User: What chemical problem does this site on the Gram-negative pili assembly chaperone domain protein from Sutterella sp. KLE1602 pose for a nanobody?

The target is MTLQKALVAGVLSLLLTASQASSGGFQLDRSRVLFEEGKTSVSFGVSNHYDAPALAKASVMNFDGTPSTAFASSPSIFQIPPKSTSQAQVVLLEQLPQDRESVFWLRVTTILANGNKAEQGNTIEFALAQRIKLFYRPKGLDEKCSGAAEQIRWEPTKTGIKAVNPSKVSMSLVNLKSSAKTFPIKDIVLPLSEKEWKLDVKPRDIVSFSYIDELGNHVEVPLNQK

The starting nanobody is QVQLQESGGGLVQPGGSLRLSCTASESLISFVYMGWYRQISGKERELVARIDFVINSTDYSDSVKGRFTITRDNTKNTVYLQMNSLKRGDTAVYYCNALDLLDDGSRNIWGQGTQVTVSS

In silico complex, binder last:
């Protein structure tokens, strides 16, 4: 069974999680795209597990959700035959900052062909939009997610807790854990920035946090406590 | 914003022919299907003919099969409805319709309609 095969792989636990989230019939071949400097494009695949062909539209958004001018998909619109995978590429169009990682969203929206037939009444046709992170990583950044995770500082705020990321790479957080509770955060702390959440937890009560690395692995980081 | 513009409606005698055109303001590349509905006075809007662009198939309502033909010209962003052997019951406002795939969903687009009147 597909889920059990992904679990046996172990290293692909994030891919299994992404596959479970999109296992309804359309599936991206990765949970994120890492675009390293020096490349002109990075390929990605979209699988159609239905018996009917589909139409897909791929686009890149800035981190704030507006359309990006820095990247495009090629092709931006493509068909996916039944029970098959189609490939597209993310193409870099502009120069980006070279002193830190930049974060975008790749969005793929799909719809099945073979809608309503003639003589049928009202039909409802839905497109499925999925998005994954797109990271641009300059050459010569000598930081990895593991190093960034070691540098994260957790600080109290008046209404909750914040993470300070002094590193040059983004930190894709999954959760915090105290001895009593897991706090899902599922958020990104950009390079050289910080982010706050309204959570009822103090830094000294955190026993661990988890993040997602370059390969899509979930990594738990124990915190030393005094 | 994509718009649909119909043309070709008019007055015709029973047994006559008309050709409707519907032109999109943008390329058809993102359209899932495109076609025609009609609204006969006092009735709900009903499907007449449709082209599914992904599977390259056409669908017709039973009332027009054999008499109407839908075609497309991608270079002009246009679909056509050739209506032959027109009957008084074909009198209606004919609306162009398309399903457009967007960055974050899909949207039905409707034209403003063109009147077809079959009368002797």
């Amino acid at each position: 069974m597909t889920l059990q095969k992904a679990l046996v792989a172990g290293v692909l636990s994030l891919l299994l999680t992404a596959s479970q989230a999109s296992s309804g019939g359309f599936q991206l071949d990765r949970s994120r795209v890492l675009f390293e400097e020096g490349k002109t494009s990075v390929s990605f695949g979209v699988s159609n597990h239905y018996d009917a062909p589909a139409l897909a539209k791929a686009s890149v958004m800035n981190f704030d959700g507006t359309p990006s001018t820095a990247f495009a998909s090629s092709p931006s619109i493509f068909q996916i035959p039944p029970k098959s995978t189609s490939q597209a590429q993310v193409v870099l169009l502009e120069q980006l900052p070279q002193d830190r990682e930049s974060v975008f969203w790749l969005r793929v929206t799909t719809i099945l062909a073979n809608g309503n037939k003639a003589e049928q009444g009202n039909t409802i046709e839905f497109a499925l939009a999925q998005r994954i992170k797109l990271f641009y990583r300059p050459k010569g950044l000598d930081e990895k997610c593991s190093g960034a995770a070691e540098q994260i500082r957790w600080e109290p705020t008046k209404t909750g807790i914040k993470a300070v990321n002094p590193s040059k790479v983004s930190m894709s957080l999954v959760n915090l854990k105290s001895s009593a509770k897991t706090f899902p955060i599922k958020d990104i702390v950009l390079p050289l920035s910080e982010k706050e959440w309204k959570l009822d937890v103090k830094p000294r009560d955190i026993v661990s946090f988890s993040y997602i690395d370059e390969l899509g692995n979930h990594v738990e980081v124990p915190l030393n406590q005094k | 914003q994509v718009q649909l513009q119909e043309s070709g409606g008019g007055l015709v005698q029973p047994g006559g022919s008309l050709r409707l055109s519907c032109t999109a303001s943008e390329s058809l590349i993102s359209f899932v299907y495109m076609g025609w509905y009609r609204q006969i006075s006092g009735k709900e809007r009903e499907l007449v003919a449709r082209i599914d662009f992904v599977i390259n198939s056409t669908d017709y309502s039973d009332s027009v099969k054999g008499r109407f033909t839908i075609t497309r010209d991608n270079t002009k962003n246009t679909v056509y409805l050739q209506m032959n052997s027109l009957k008084r019951g074909d009198t209606a406002v004919y609306y162009c319709n398309a399903l457009d795939l967007l960055d974050d969903g899909s949207r039905n687009i409707w034209g403003q309609g063109t009147q077809v009147t079959v009368s002797s």

Reply: The site mixes strands and loops. Hydrophobic side chains lie among charged ones, so a binder has to cover greasy surface without stranding charges or backbone groups that need partners. Every structure and binding effect here is computed, not measured. Numbering is sequential along each chain, with no antibody scheme, and each step is compared with the reference, the best design so far.

User: The first step is p.Asn108Gln in the binder's CDR3, where asparagine has no steady target contact. Would the predictions call this affinity-maturing?

Reply: Yes, predicted affinity rises greatly, and this becomes the reference. Glutamine carries the same amide one carbon farther out, but it shows no steady contact at this stage either, so the contacts leave the gain unexplained.

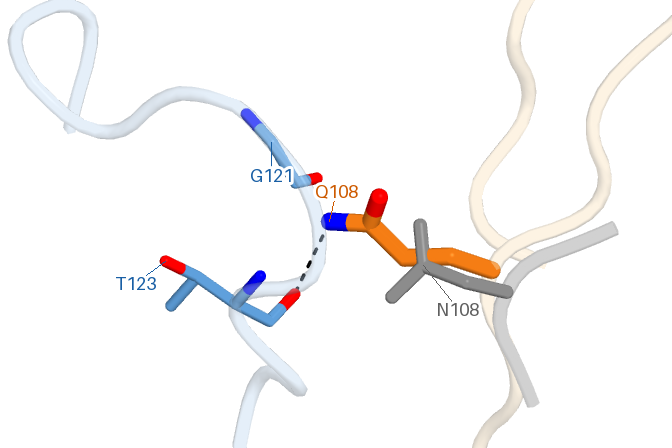
The p.Asn108Gln site, with the old side chain in gray, the new one in orange, and target Gly121 and Thr123 in blue. Dashes in these pictures mark polar contacts in a single prediction; the description keeps to bonds found in a majority of the models.

User: In CDR2, binder Ile55 rests against target Pro53. Quick check on p.Ile55Arg: predicted gain, loss, or wash?

Reply: Gain, and it is carried forward. Arginine keeps the Pro53 contact, extends along target Ala113, Asn114 and Gly115, and hydrogen-bonds to the Ala113 backbone. Its length and hydrogen-donating tip probably suit this loop's exposed backbone.

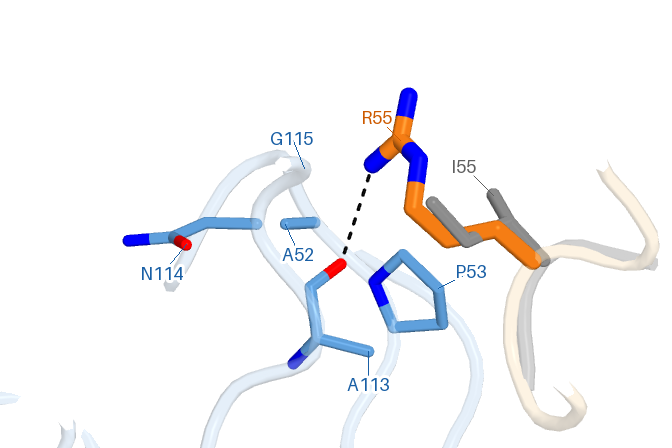
The p.Ile55Arg site with target Pro53, Ala113, Asn114 and Gly115.

User: Take p.Asp52Asn/p.Arg55Gly. Binder Asp52 in CDR2 grazes target Ala113, while Arg55 holds that loop. True or false: the variant is predicted to bind less well than the reference.

Reply: True, much less well, so the reference stands. No reliable binding arrangement emerges. Removing the arginine side chain is a plausible cause, but the two mutations cannot be separated here.

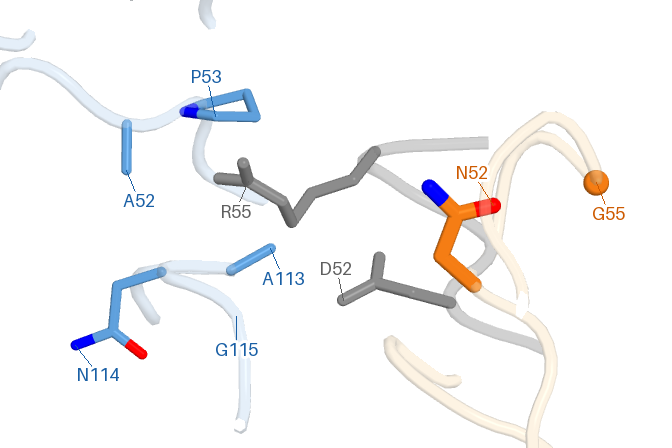
The p.Asp52Asn/p.Arg55Gly variant overlaid on the reference pose, with target Pro53 and Ala113 through Gly115.

User: Binder Ser106 in CDR3 brushes target Ile111, Glu125 and Ala127. Report the expected outcome of p.Ser106Ala.

Reply: Likely comparable to the reference, which keeps serine. Alanine still brushes Ile111 and Ala127, suggesting that the hydroxyl contributes little.

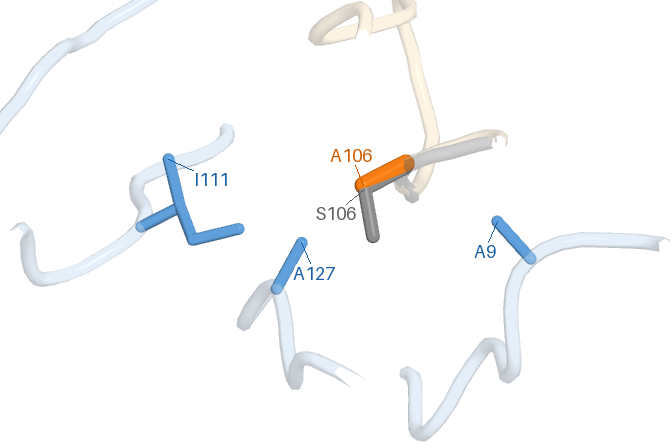
The p.Ser106Ala site, with the old binder overlaid on the new pose, near target Ile111 and Ala127.

User: Would p.Arg55Tyr, replacing the arginine that lies along target Pro53 and Ala113 through Gly115, be expected to mature affinity?

Reply: No, predicted affinity erodes badly, and arginine stays. The variant has no dependable pose. A rigid ring may be unable to follow the loop as arginine's flexible chain does.

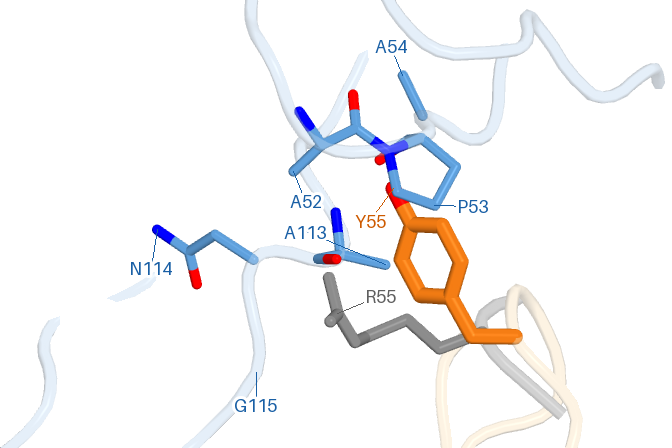
The p.Arg55Tyr variant overlaid on the reference pose, with target Pro53 and Ala113 through Gly115.

User: Binder Asp103 in CDR3 forms a salt bridge with target Lys57, and its backbone hydrogen-bonds to target Arg107 and Thr109. Is p.Asp103Leu a predicted gain, loss, or wash?

Reply: Loss, so it is dropped. Leucine lies against target Lys57 and Ser59 and keeps the Thr109 bond, but the salt bridge and Arg107 bond disappear. Binder Leu101 gains a backbone hydrogen bond to Lys57, while binder Arg55 loses touch with target Asn114. Hydrophobic contact seems a poor substitute for charge pairing on this basic patch.

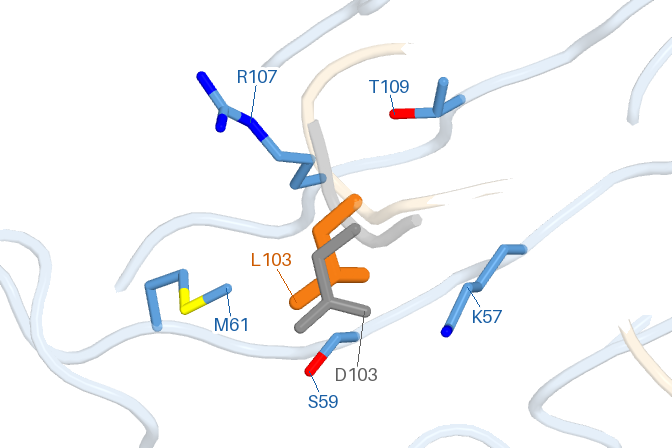
The p.Asp103Leu site with target Lys57, Ser59, Arg107 and Thr109.

User: Binder Ile29 in CDR1 sits against target Ile77, and binder Asp52 grazes target Ala113. True or false: p.Ile29Val/p.Asp52Tyr weakens predicted binding.

Reply: True, and neither is kept. Valine still meets Ile77. Tyrosine settles on target Asn114 and Gly115, while binder Arg55 loses both those contacts and its Ala113 hydrogen bond. The ring may be displacing arginine, though valine's share is unknown.

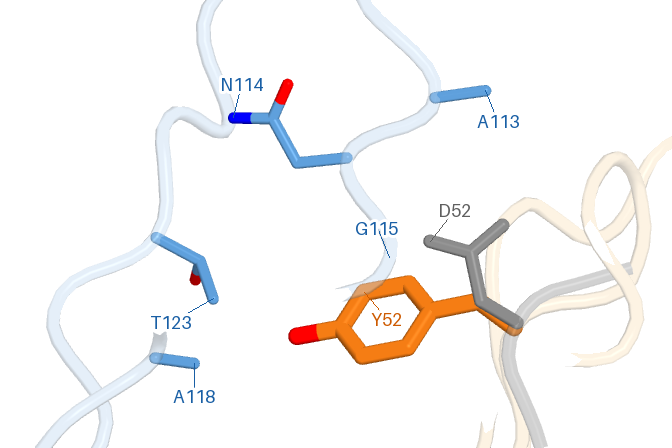
The p.Asp52Tyr site with target Ala113, Asn114 and Gly115.

User: Report the expected outcome of p.Asp103Trp/p.Ser106Phe, which replaces the binder's partner for target Lys57 and the serine near target Ile111.

Reply: Likely severely impaired, so the reference is unchanged. Tryptophan lies on target Ser59, Met61 and Pro67, without aspartate's polar bonds. Phenylalanine spreads across target Leu55, Ala56, Lys57, Ile77, Thr109 and Ile111, and binder Arg55 loses its hydrogen bond. The added bulk apparently cannot repay the lost polar interactions.

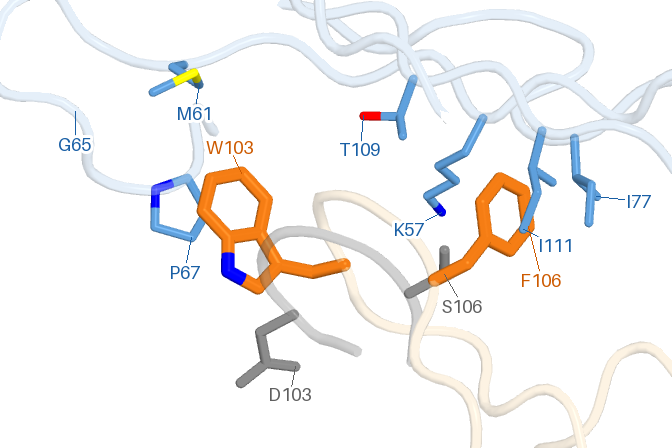
The p.Asp103Trp/p.Ser106Phe sites, with the old binder overlaid on the new pose, near target Lys57, Met61, Pro67, Ile77 and Ile111.

User: Binder Arg55 lines the target loop and bonds to its Ala113 backbone. Would p.Arg55Lys count as affinity-maturing in the predictions?

Reply: No, predicted affinity falls sharply, and arginine stays. Lysine touches target Pro53 and Ala113 but misses Asn114, Gly115 and the hydrogen bond. Positive charge alone seems insufficient. Isoleucine lacked those contacts too, so they do not fully explain the size of the drop.

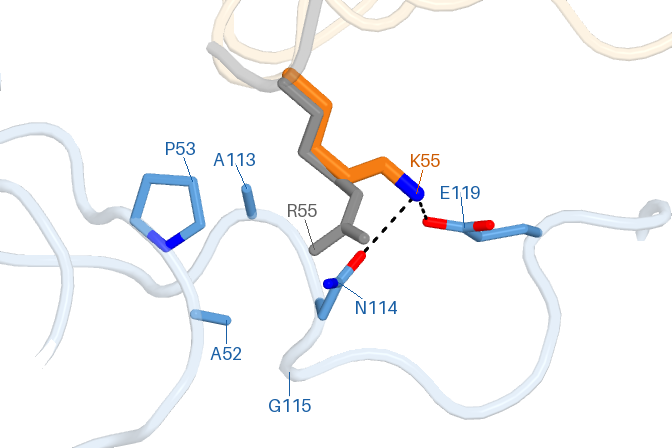
The p.Arg55Lys site with target Pro53 and Ala113 through Gly115.

User: In the reference, binder Tyr33 in CDR1 touches and hydrogen-bonds to target Glu125. Quick check on p.Tyr33Leu: predicted gain, loss, or wash?

Reply: A large loss, and it is discarded. The complex has no trustworthy pose. Leucine lacks both the ring and the hydroxyl, either of which could matter beside that carboxylate.

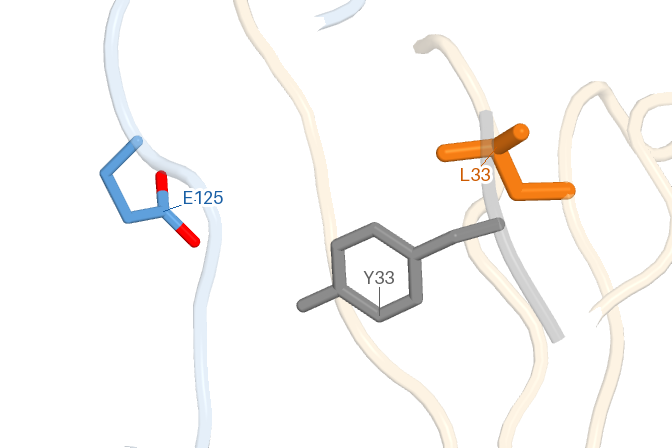
The p.Tyr33Leu site with target Glu125.

User: Binder Ser30 in CDR1 skims target Leu55 and Ile77. Binder Leu101 in CDR3 nestles against target Leu55, Ala56, Lys57 and Ile111. True or false: p.Ser30Gly/p.Leu101Gln lowers predicted affinity.

Reply: True, by a wide margin, so both are rejected. No convincing pose is found. An amide may be unwelcome on that largely hydrophobic patch, and glycine may loosen CDR1, but neither effect is isolated.

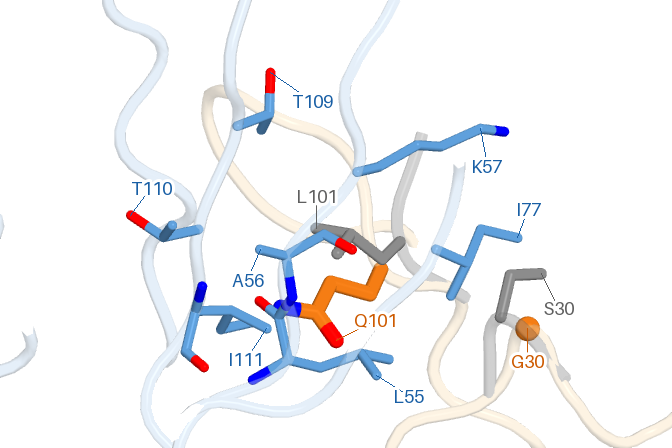
The p.Ser30Gly/p.Leu101Gln variant overlaid on the reference pose, with target Leu55, Ala56, Lys57, Ile77 and Ile111.

User: Binder Arg50 in CDR2 lightly contacts target Asn116, and binder Arg55 runs along the same loop. Report the expected outcome of p.Arg50Phe/p.Arg55Lys.

Reply: Likely far weaker than the reference, which stands. The binder's placement becomes uncertain. Lysine alone already causes a large predicted loss, so this says little about phenylalanine, except that it offers no rescue.

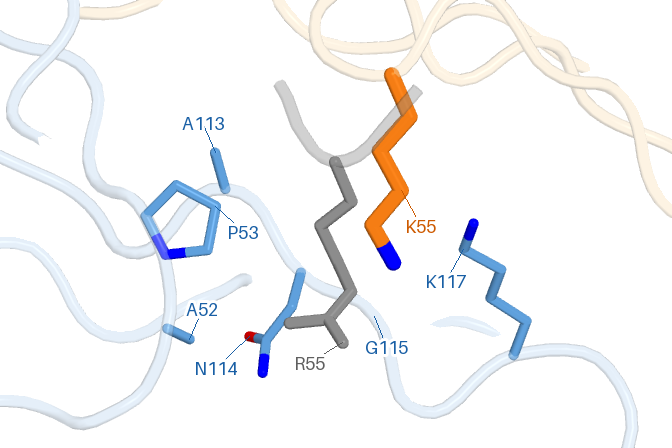
The p.Arg55Lys site in this double variant, with target Pro53, Ala113 through Gly115, and Lys117.

User: Binder Ile29 contacts target Ile77, while binder Leu102 in CDR3 just reaches target Lys57 and Thr109. Would p.Ile29Thr/p.Leu102Pro be expected to mature affinity?

Reply: No, predicted affinity erodes heavily, and neither is retained. There is no reliable pose to inspect. Threonine adds polarity to a hydrophobic contact, and proline restricts the backbone between binder Leu101 and Asp103. Either could be responsible.

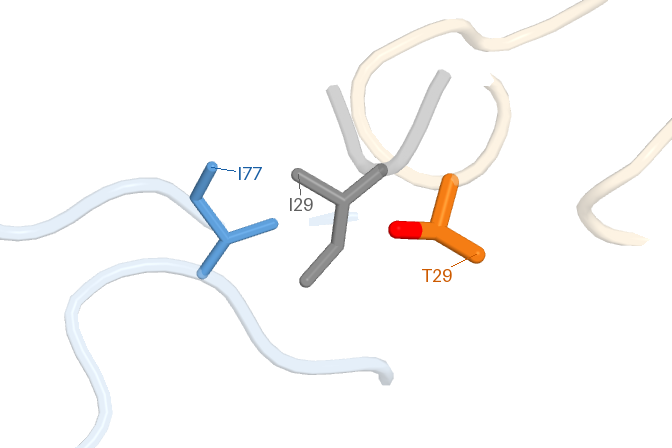
The p.Ile29Thr site in the variant overlaid on the reference pose, with target Ile77.

User: Consider p.Leu101Tyr, where the binder's leucine fits against target Leu55, Ala56, Lys57 and Ile111. Predicted gain, loss, or wash?

Reply: A steep loss, with no settled pose, so leucine stays. Together with the glutamine variant, this suggests a preference for a compact, nonpolar side chain.

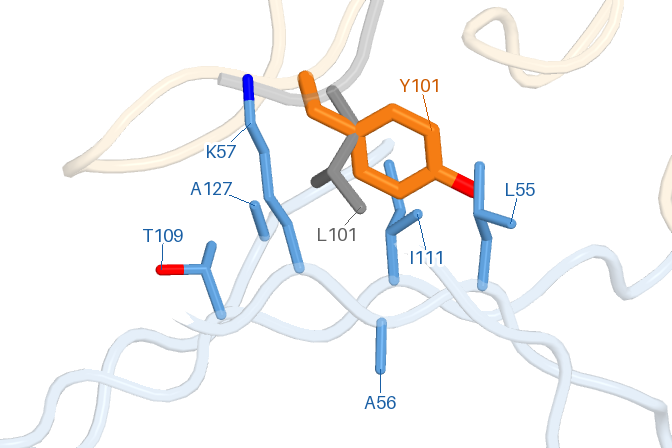
The p.Leu101Tyr variant overlaid on the reference pose, with target Leu55, Ala56, Lys57 and Ile111.

User: Binder Tyr33 bonds to target Glu125, and binder Arg55 to the target Ala113 backbone. True or false: p.Tyr33Trp/p.Arg55Asp is predicted to bind less well than the reference.

Reply: True, far less well, and it is set aside. The nanobody docks differently, with tryptophan on target Ile111 and Ala127 and aspartate forming a salt bridge with target Lys57. These new contacts probably cannot make up for abandoning the earlier arrangement.

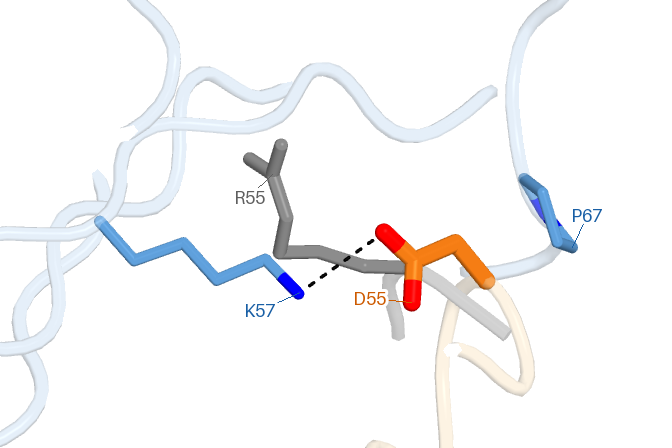
The p.Arg55Asp site, with the old binder overlaid on the new pose, near target Lys57 and Pro67.

User: In the binder's CDR3, Asp100 has no lasting target contact, and Ser106 brushes target Ile111, Glu125 and Ala127. Report the expected outcome of p.Asp100His/p.Ser106Ala.

Reply: Likely improved, and this becomes the reference. Histidine has no lasting contact either, and alanine brushes Ile111 and Ala127. Elsewhere, binder Val32 now meets target Leu55, and framework Tyr37 meets target Gly121. Since p.Ser106Ala alone is neutral, the gain probably comes from histidine or the combination, perhaps through a shift in CDR3.

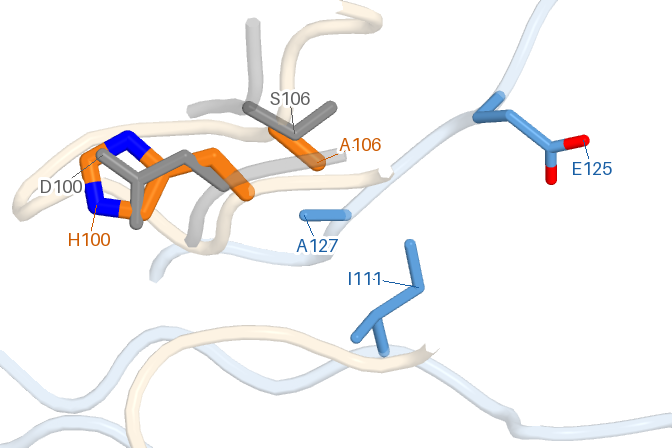
The p.Asp100His/p.Ser106Ala sites with target Ile111, Glu125 and Ala127.

User: Binder Asp103 now forms salt bridges with target Lys57 and Arg107, plus backbone hydrogen bonds to target Arg107 and Thr109. Would p.Asp103Glu be predicted to mature affinity?

Reply: No, predicted affinity stays flat, so aspartate remains. Glutamate keeps the Lys57 salt bridge and both backbone bonds, and it lies against Lys57, though the Arg107 salt bridge goes. Either acid seems to serve.

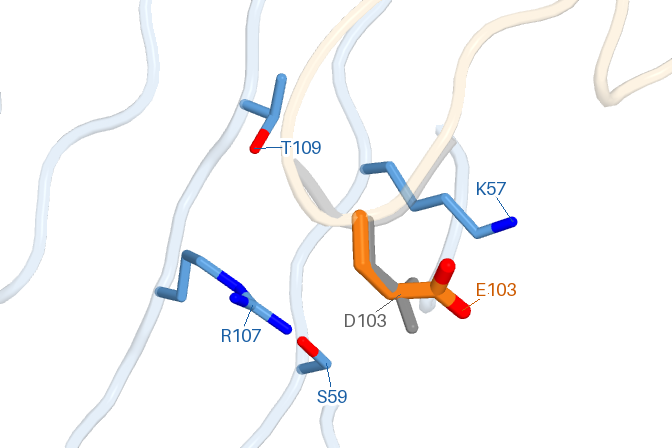
The p.Asp103Glu site with target Lys57, Ser59, Arg107 and Thr109.

User: Which design comes out best overall?

Reply: The one carrying p.Ile55Arg/p.Asp100His/p.Ser106Ala/p.Asn108Gln. It is predicted to bind far better than the starting nanobody, with a confidently modelled interface.

Its sequence is QVQLQESGGGLVQPGGSLRLSCTASESLISFVYMGWYRQISGKERELVARIDFVRNSTDYSDSVKGRFTITRDNTKNTVYLQMNSLKRGDTAVYYCNALHLLDDGARQIWGQGTQVTVSS

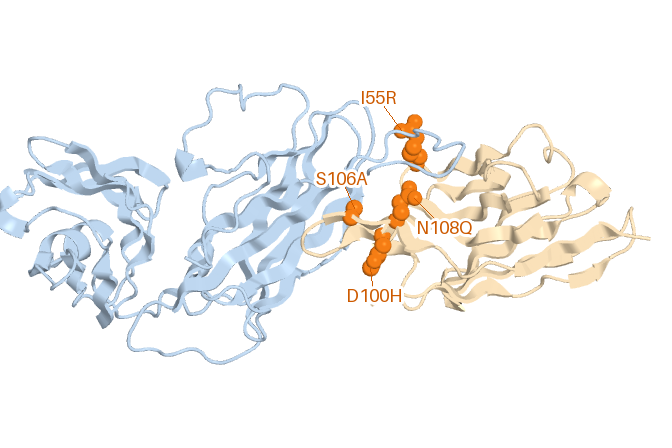
The whole final complex, with the target in pale blue, the binder in pale orange, and side chains that differ from the start as orange spheres.

User: What does this target want from a binder?

Reply: The predictions favor arginine at binder position 55, following the target loop from Ala113 to Gly115 and bonding to its backbone. They favor a compact hydrophobe at 101, against target Leu55 and Ile111, and an acid at 103, facing target Lys57 and Arg107.

Glutamine is favored at binder position 108, where it hydrogen-bonds to target Thr123 in the final model. So is histidine at 100 alongside alanine at 106, which shows that residues with little direct contact can matter. Tyrosine at 33 is worth keeping, although it is not among the final model's main contacts.

Binder Ile29, Val32, Val54 and Leu99 supply further hydrophobic contact. Framework Tyr37, Glu44, Arg45 and Leu47 hydrogen-bond along target Ala118 through Gln120, and binder Asp59 pairs with target Lys117, though none of these five is tested by mutation.

The predictions argue against replacing binder Arg55, even with lysine, putting tyrosine at 101, or trading the charge at 103 for hydrophobic bulk. Large rings at 52 or 106 and proline at 102 also look risky, but that evidence comes only from paired mutations.